A binder for the HPr family phosphocarrier protein of Paraburkholderia faces a problem of mixed chemistry. The site is built mostly from helices, on which alanines and larger aliphatic side chains lie among polar and charged ones. A partner must fit the shape of this surface while compensating any polar group that it cuts off from water.

The target has this sequence: MENHRGLDAQEAARFALAASAFSSDIVCVANGRTVNGKDVMSVMSLRARRDTPVRILATGPDECAAVRILSDVLRASGNRSTQDASSHIQ

The binder is a nanobody, which starts as: EVQLVESGGGVVQPGGSLRLSCAASGFTGYILVMYWYRQAAGIERELIASINTRGTKYYVDSVKGRFTISRDNSENTMYLQMNSLRAEDTGLYYCAALIINPDDTASFYWGQGTLVTVSS

Predicted starting complex, target first:
Amino acid sequence: MENHRGLDAQEAARFALAASAFSSDIVCVANGRTVNGKDVMSVMSLRARRDTPVRILATGPDECAAVRILSDVLRASGNRSTQDASSHIQ
Amino acid sequence: EVQLVESGGGVVQPGGSLRLSCAASGFTGYILVMYWYRQAAGIERELIASINTRGTKYYVDSVKGRFTISRDNSENTMYLQMNSLRAEDTGLYYCAALIINPDDTASFYWGQGTLVTVSS
Repeated sequence: MENHRGLDAQEAARFALAASAFSSDIVCVANGRTVNGKDVMSVMSLRARRDTPVRILATGPDECAAVRILSDVLRASGNRSTQDASSHIQ
Repeated sequence: EVQLVESGGGVVQPGGSLRLSCAASGFTGYILVMYWYRQAAGIERELIASINTRGTKYYVDSVKGRFTISRDNSENTMYLQMNSLRAEDTGLYYCAALIINPDDTASFYWGQGTLVTVSS
């Protein structure tokens, strides 16, 4: 069975561009890594596959919208395991 | 119905220029990100440029410096100015959009594509 990369260069760029539309700071956590969700290379470094849980943490004035929308972006990229990420340090 | 309509494709000689347009209509809510993808024969479709509501732009290295993406906020239209075209730029160019619905869900839509041929 093939393991899909999920967040390859193409999908990481798609995600990071969407994340950059929000004023909030965006952090992604997966595979023991914590990265800036607005940076394409950082998101690629997660090496998240379709089944890899990805947590999205948003902090800022639009944090709730950011979490909801970016979770949908991950699902559209074929990542099926999105952890709740509305939690944030505020 | 949501529609993304590309235009501006055609045949051009190496070193030439083309300007692609993508007009989005039929949606509620707003467009968070607009994208250009390219598909050459025998290759998977690839993201080549994108622009979000804050004006943040992304380009793949192979087009950086030659292509410029822009967005007309008032008309929900995106443009791709392609300069210094090369044979390897030949392909089907797709517009895509990430649209935020009134219930804060996100939907991703594709256009039908416009063909760019750079003939040597």

Residues are numbered sequentially along each chain, with no antibody numbering scheme. All structures and binding outcomes here come from computation, and none from measurement.

## Isoleucine 100 to tyrosine

With isoleucine 100 changed to tyrosine, the binder's predicted affinity is lower than that of the starting design. Ile100, in the CDR3 loop, rests against the target's Ile69, pairing two aliphatic side chains. The mutant cannot be placed on the target with confidence, so its contacts are unknown, but a phenol ring may be too large for this spot.

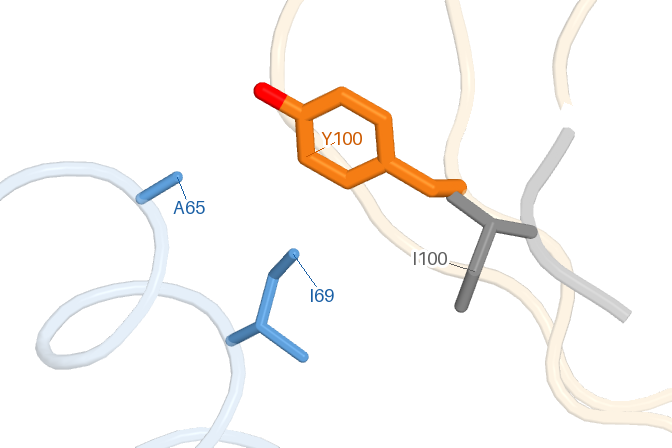
Isoleucine 100 to tyrosine near the target's Ala65 and Ile69, with the old side chain in gray, the new one in orange and target residues in blue. Here and below, any dashes link polar atoms that lie close in one sampled model; only those that persist from model to model count as bonds in the text.

## Asparagine 52 to arginine

The computed effect of changing asparagine 52 to arginine is a reduction in binding. Asn52, in CDR2, hydrogen bonds to the backbone of the target's Leu17 and lies against Leu17 and Ala21. No reliable arrangement emerges for the mutant. A short amide can work close to a helix backbone, where a long, charged side chain probably finds little room.

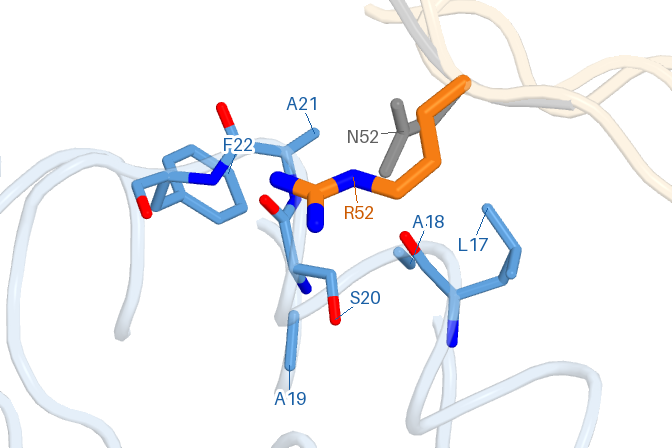
Asparagine 52 to arginine, laid onto the earlier design's pose, with target residues Leu17 through Phe22.

## Leucine 32 to isoleucine

The leucine 32 to isoleucine mutant is predicted to lose affinity. From CDR1, Leu32 touches a nonpolar patch formed by the target's Ala18, Ala21 and Phe22. The mutant's position is uncertain, but because the two side chains are isomers, the loss presumably comes from moving the branch point closer to the backbone.

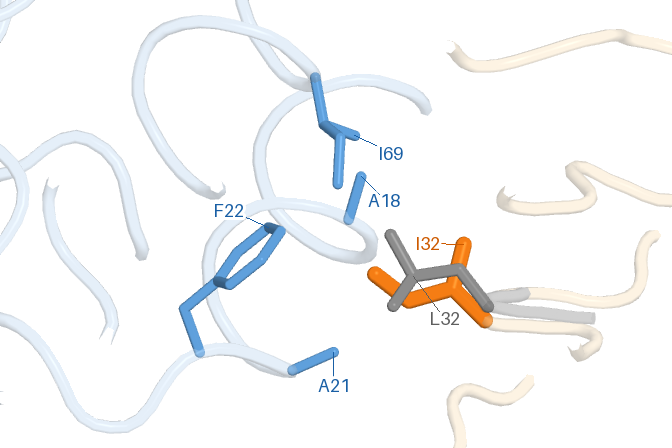
Leucine 32 to isoleucine beside the target's Ala18, Ala21, Phe22 and Ile69.

## Valine 33 to alanine

Modelled affinity is lower than that of the starting design when valine 33 becomes alanine. Val33, also in CDR1, sits against the target's Leu17 and Ala18. Trimming two methyl groups plausibly leaves a gap over these residues, although the mutant yields no dependable structure in which to check this.

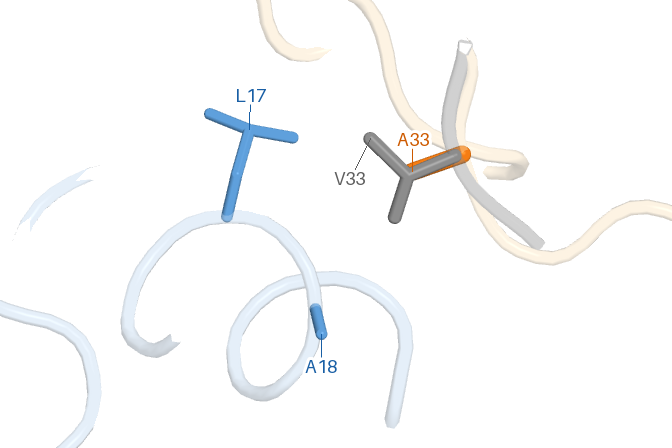
Valine 33 to alanine, overlaid on the earlier design's pose, with the target's Leu17 and Ala18.

## Threonine 56 to isoleucine

Changing threonine 56 to isoleucine brings an improvement in predicted binding. This CDR2 position contacts the target's Leu17 and Ser20 both before and after the edit. Isoleucine keeps threonine's branch at the beta carbon but has an ethyl group in place of the hydroxyl, which likely makes a better neighbor for Leu17. The mutant becomes the best design so far.

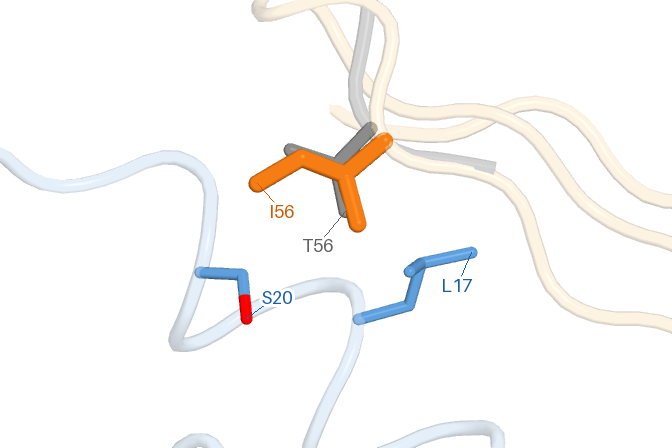
Threonine 56 to isoleucine next to the target's Leu17 and Ser20.

## Leucine 32 to tyrosine

The leucine 32 to tyrosine mutant suffers a large loss of computed affinity. Leucine covers the target's Ala18, Ala21 and Phe22, whereas the tyrosine mutant has no trustworthy placement. Alanines let a partner come very near their helix, so a long, rigid ring here may hold the two proteins apart. Leu32 stays.

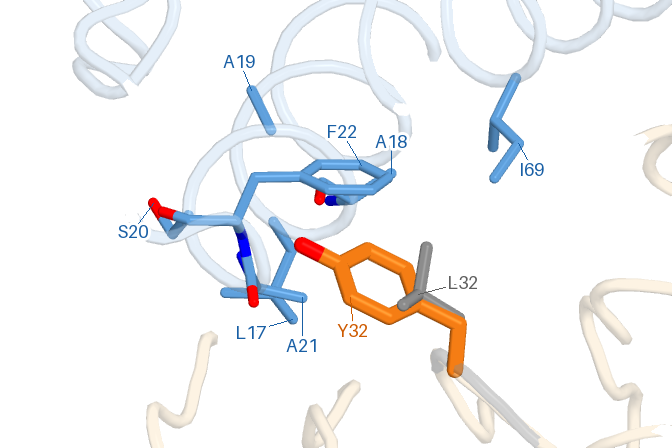
Leucine 32 to tyrosine, superimposed on the earlier design's pose, with the target's Leu17 through Phe22 and Ile69.

## Isoleucine 56 to aspartate

With isoleucine 56 changed to aspartate, expected affinity is lower than that of the best design so far. Aspartate only grazes the target's Leu17 and Ser20, against which isoleucine lies closely. Elsewhere, the binder's Tyr35 gains a hydrogen bond to the backbone of the target's Arg14. That apparently does not repay the lost packing and the cost of setting a carboxylate beside a leucine.

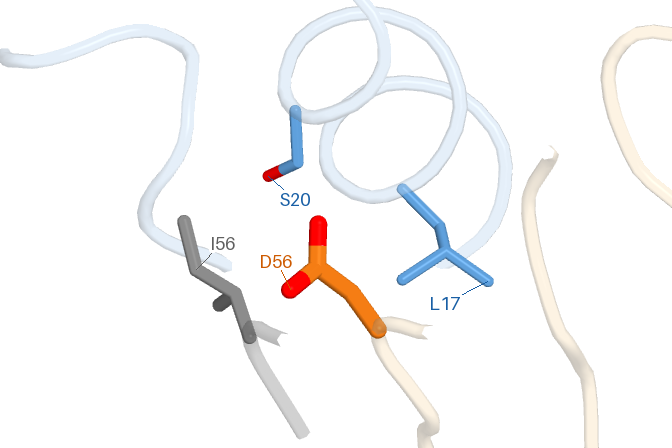
Isoleucine 56 to aspartate, shown with the target's Leu17 and Ser20.

## Isoleucine 56 to methionine

The predicted effect of changing isoleucine 56 to methionine is roughly neutral. Methionine keeps the contact with the target's Ser20 and gives up the one with Leu17. It is nonpolar like isoleucine, but the contacts do not explain why leaving Leu17 carries no evident cost. Ile56 is retained.

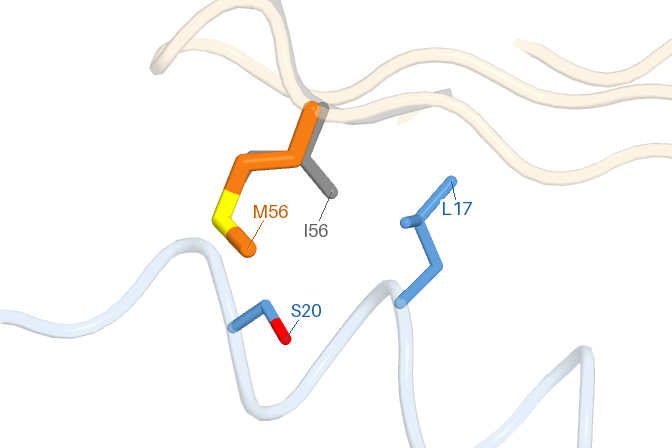
Isoleucine 56 to methionine alongside the target's Leu17 and Ser20.

## Phenylalanine 108 to aspartate

The phenylalanine 108 to aspartate mutant gains affinity in the prediction. Phe108, in CDR3, leans on the target's Arg14, and aspartate turns this contact into a salt bridge. An aromatic ring is an acceptable partner for arginine, but a carboxylate offers both opposite charge and hydrogen bond acceptors, which probably accounts for the gain. The binder's framework residue Leu47 also comes to rest on the target's Gln10. Asp108 is carried forward with Ile56.

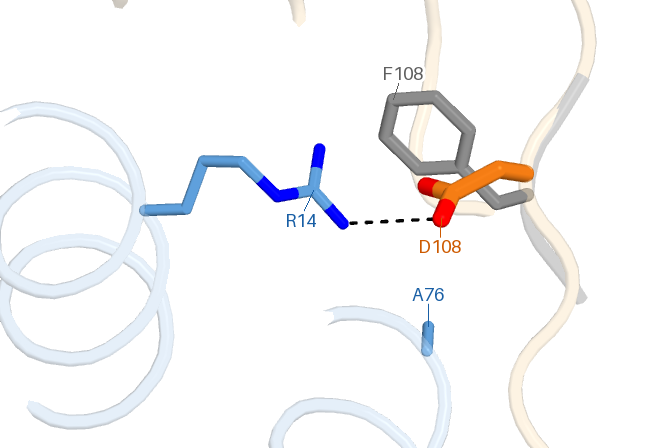
Phenylalanine 108 to aspartate near the target's Arg14 and Ala76.

## Isoleucine 56 to threonine

Returning isoleucine 56 to threonine gives a lower computed affinity than that of the best design so far. Both residues touch the target's Leu17 and Ser20, so the difference seems to lie in the quality of that contact. The preference for isoleucine over threonine holds whether the binder has phenylalanine or aspartate at position 108.

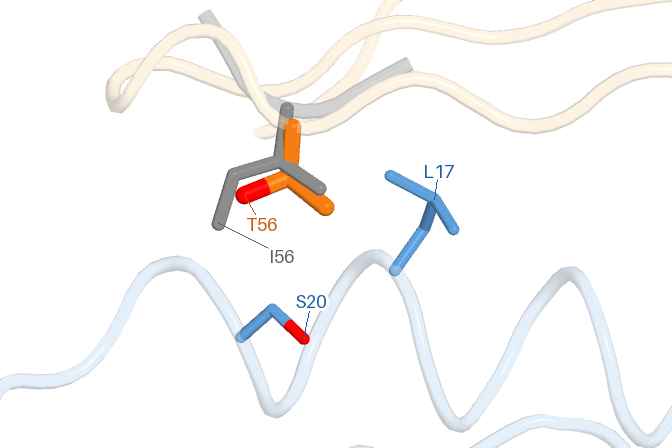
Isoleucine 56 to threonine beside the target's Leu17 and Ser20.

## Isoleucine 56 to leucine

Changing isoleucine 56 to leucine causes a large reduction in modelled binding. Leucine makes only glancing contact with the target's Leu17 and Ser20, and the binder's nearby Arg54 loses a hydrogen bond to the backbone of the target's Phe22. Nonpolar character alone is evidently insufficient. Leucine's fork at the gamma carbon may sit awkwardly and disturb CDR2, where the flexible, unbranched methionine can adapt.

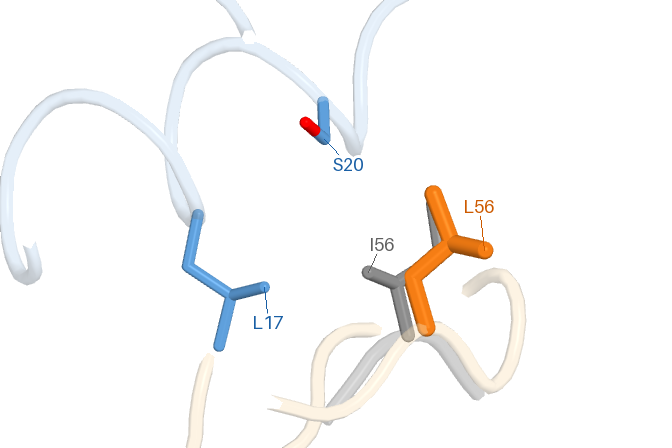
Isoleucine 56 to leucine with the target's Leu17 and Ser20.

## Leucine 32 to isoleucine in a new setting

The leucine 32 to isoleucine mutant, now made with Ile56 and Asp108 present, again loses predicted affinity. This time its contacts can be read: isoleucine reaches the target's Ala18 but misses Ala21 and Phe22. This supports the inference that leucine's more distant branch is what spans the whole patch.

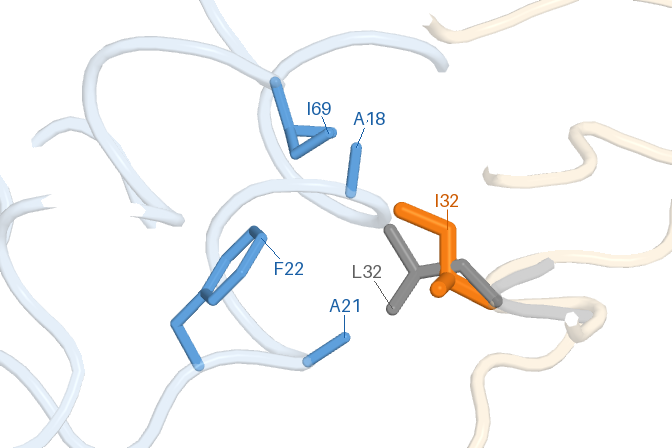
Leucine 32 to isoleucine among the target's Ala18, Ala21, Phe22 and Ile69.

## Alanine 106 to tyrosine

With alanine 106 changed to tyrosine, predicted affinity is far lower than that of the best design so far. Ala106, in CDR3, uses its own backbone to hydrogen bond to the target's Asp72. Tyrosine instead bonds to the backbone of Asp72 and spreads over Asp72, Val73 and Ala76. The added contact does not explain the loss, though accommodating the ring may displace the loop and sacrifice the original bond.

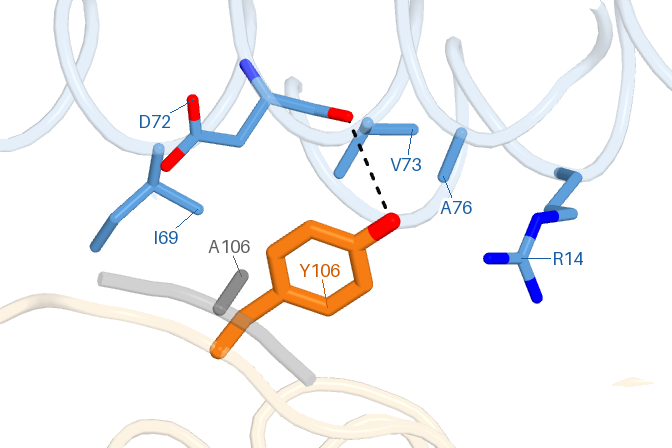
Alanine 106 to tyrosine near the target's Asp72, Val73 and Ala76, with Arg14 and Ile69 also drawn.

## Tyrosine 58 to phenylalanine

The computed effect of changing tyrosine 58 to phenylalanine is a reduction in binding. Either ring at this CDR2 position lies against the target's Ala13, Leu17 and Val40. Only the hydroxyl is removed, and it has no modelled hydrogen bond to the target, so the contacts leave the preference for tyrosine unexplained.

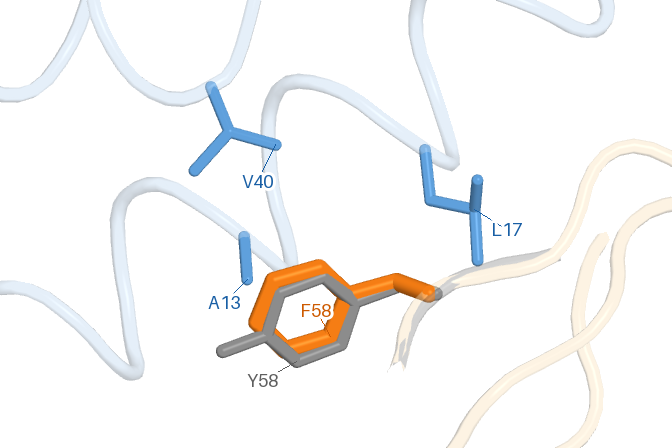
Tyrosine 58 to phenylalanine beside the target's Ala13, Leu17 and Val40.

## Aspartate 108 to tryptophan

The aspartate 108 to tryptophan mutant is expected to lose affinity. The indole lies against the target's Arg14, but the salt bridge is gone. A new hydrogen bond from the binder's Arg54 to the backbone of the target's Ser20 does not make up the difference. Two aromatic residues now rank below aspartate here, suggesting that Arg14 rewards complementary charge more than a broad ring.

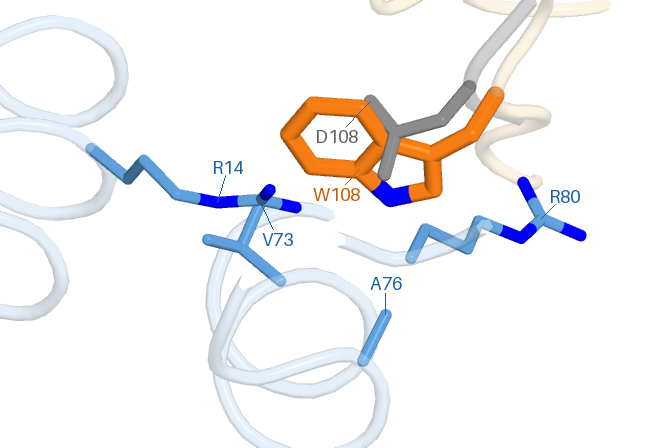
Aspartate 108 to tryptophan with the target's Arg14, Val73, Ala76 and Arg80.

## Asparagine 52 to valine

Modelled affinity falls far below that of the best design so far when asparagine 52 becomes valine. The mutant's placement is too uncertain to describe. Valine is near asparagine in size, but its side chain cannot hydrogen bond to the backbone of the target's Leu17. Together with the arginine mutant, this suggests that the position needs both compactness and a polar group.

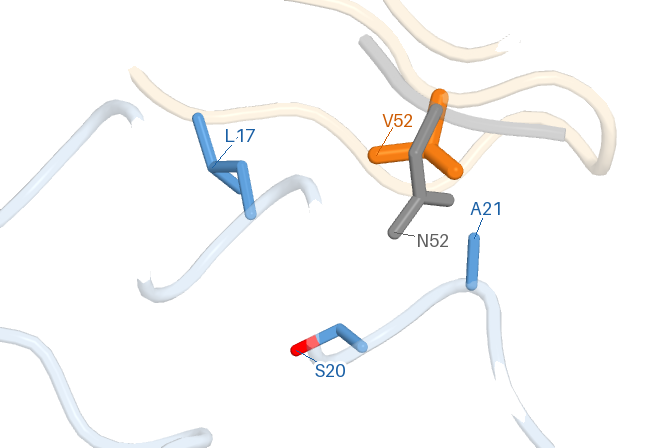
Asparagine 52 to valine near the target's Leu17, Ser20 and Ala21.

## Isoleucine 100 to valine

Changing isoleucine 100 to valine improves predicted binding. Valine is one carbon smaller yet still meets the target's Ile69, while the binder's Arg54 gains a hydrogen bond to the backbone of the target's Ser20. The smaller residue may let the nanobody settle more closely, a reading consistent with the loss seen for tyrosine. Val100 is kept.

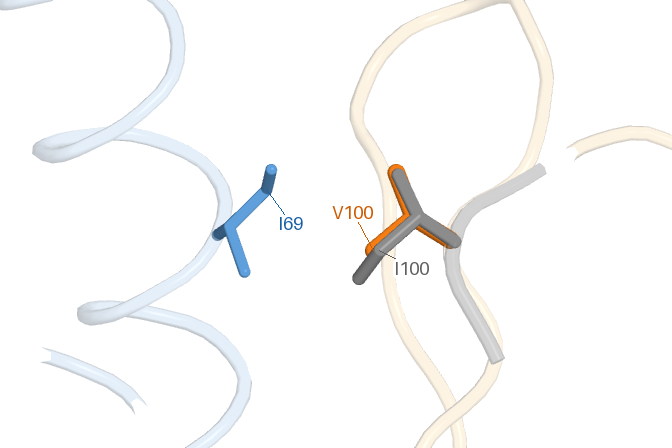
Isoleucine 100 to valine next to the target's Ile69.

## Valine 33 to tryptophan

The valine 33 to tryptophan mutant loses a great deal of computed affinity. Valine fits against the target's Leu17 and Ala18, whereas the tryptophan mutant finds no convincing position. Since alanine also falls short, the space here appears to suit a side chain of intermediate size.

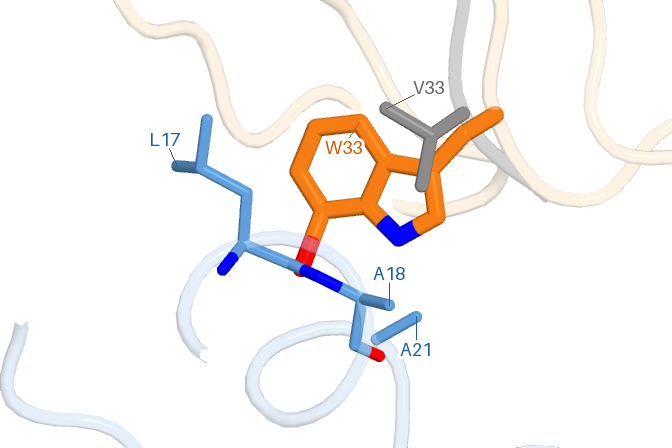
Valine 33 to tryptophan beside the target's Leu17, Ala18 and Ala21.

## What the target asks of a binder

The best design overall carries threonine 56 to isoleucine, isoleucine 100 to valine and phenylalanine 108 to aspartate. It is predicted to bind far better than the starting design, and its interface is modelled with confidence.

Its sequence is: EVQLVESGGGVVQPGGSLRLSCAASGFTGYILVMYWYRQAAGIERELIASINTRGIKYYVDSVKGRFTISRDNSENTMYLQMNSLRAEDTGLYYCAALIVNPDDTASDYWGQGTLVTVSS

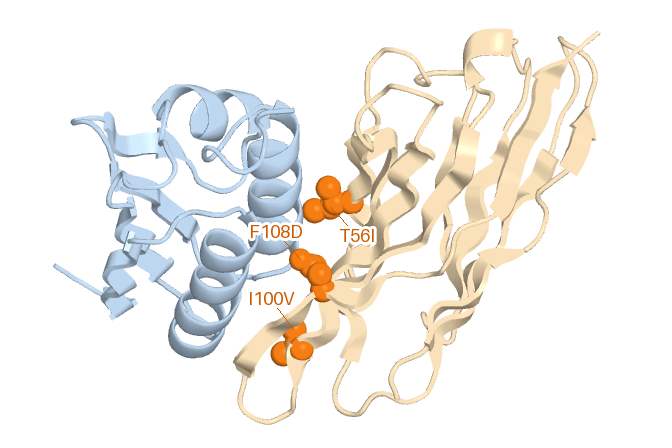
The whole final complex, with the target in pale blue, the binder in pale orange and the side chains that differ from the start as orange spheres.

The predictions favor closely fitted side chains over the target's stretch from Leu17 to Phe22. On the binder, this means leucine at 32, valine at 33 and isoleucine at 56, where methionine is also tolerated, together with the small amide of Asn52 to bond to the target's backbone. Tyrosine is preferred to phenylalanine at 58. In CDR3, the predictions favor a compact valine at 100 against the target's Ile69, alanine at 106 with its backbone bonded to Asp72, and a carboxylate at 108 to pair with Arg14.

They disfavor large aromatic rings at binder positions 32, 33, 100, 106 and 108, a shortened side chain at 33, arginine or valine at 52, and aspartate or threonine at 56. Even exchanging leucine and isoleucine at 32 or 56 lowers predicted affinity, so a nonpolar residue on this surface is best chosen for its shape as well as its size.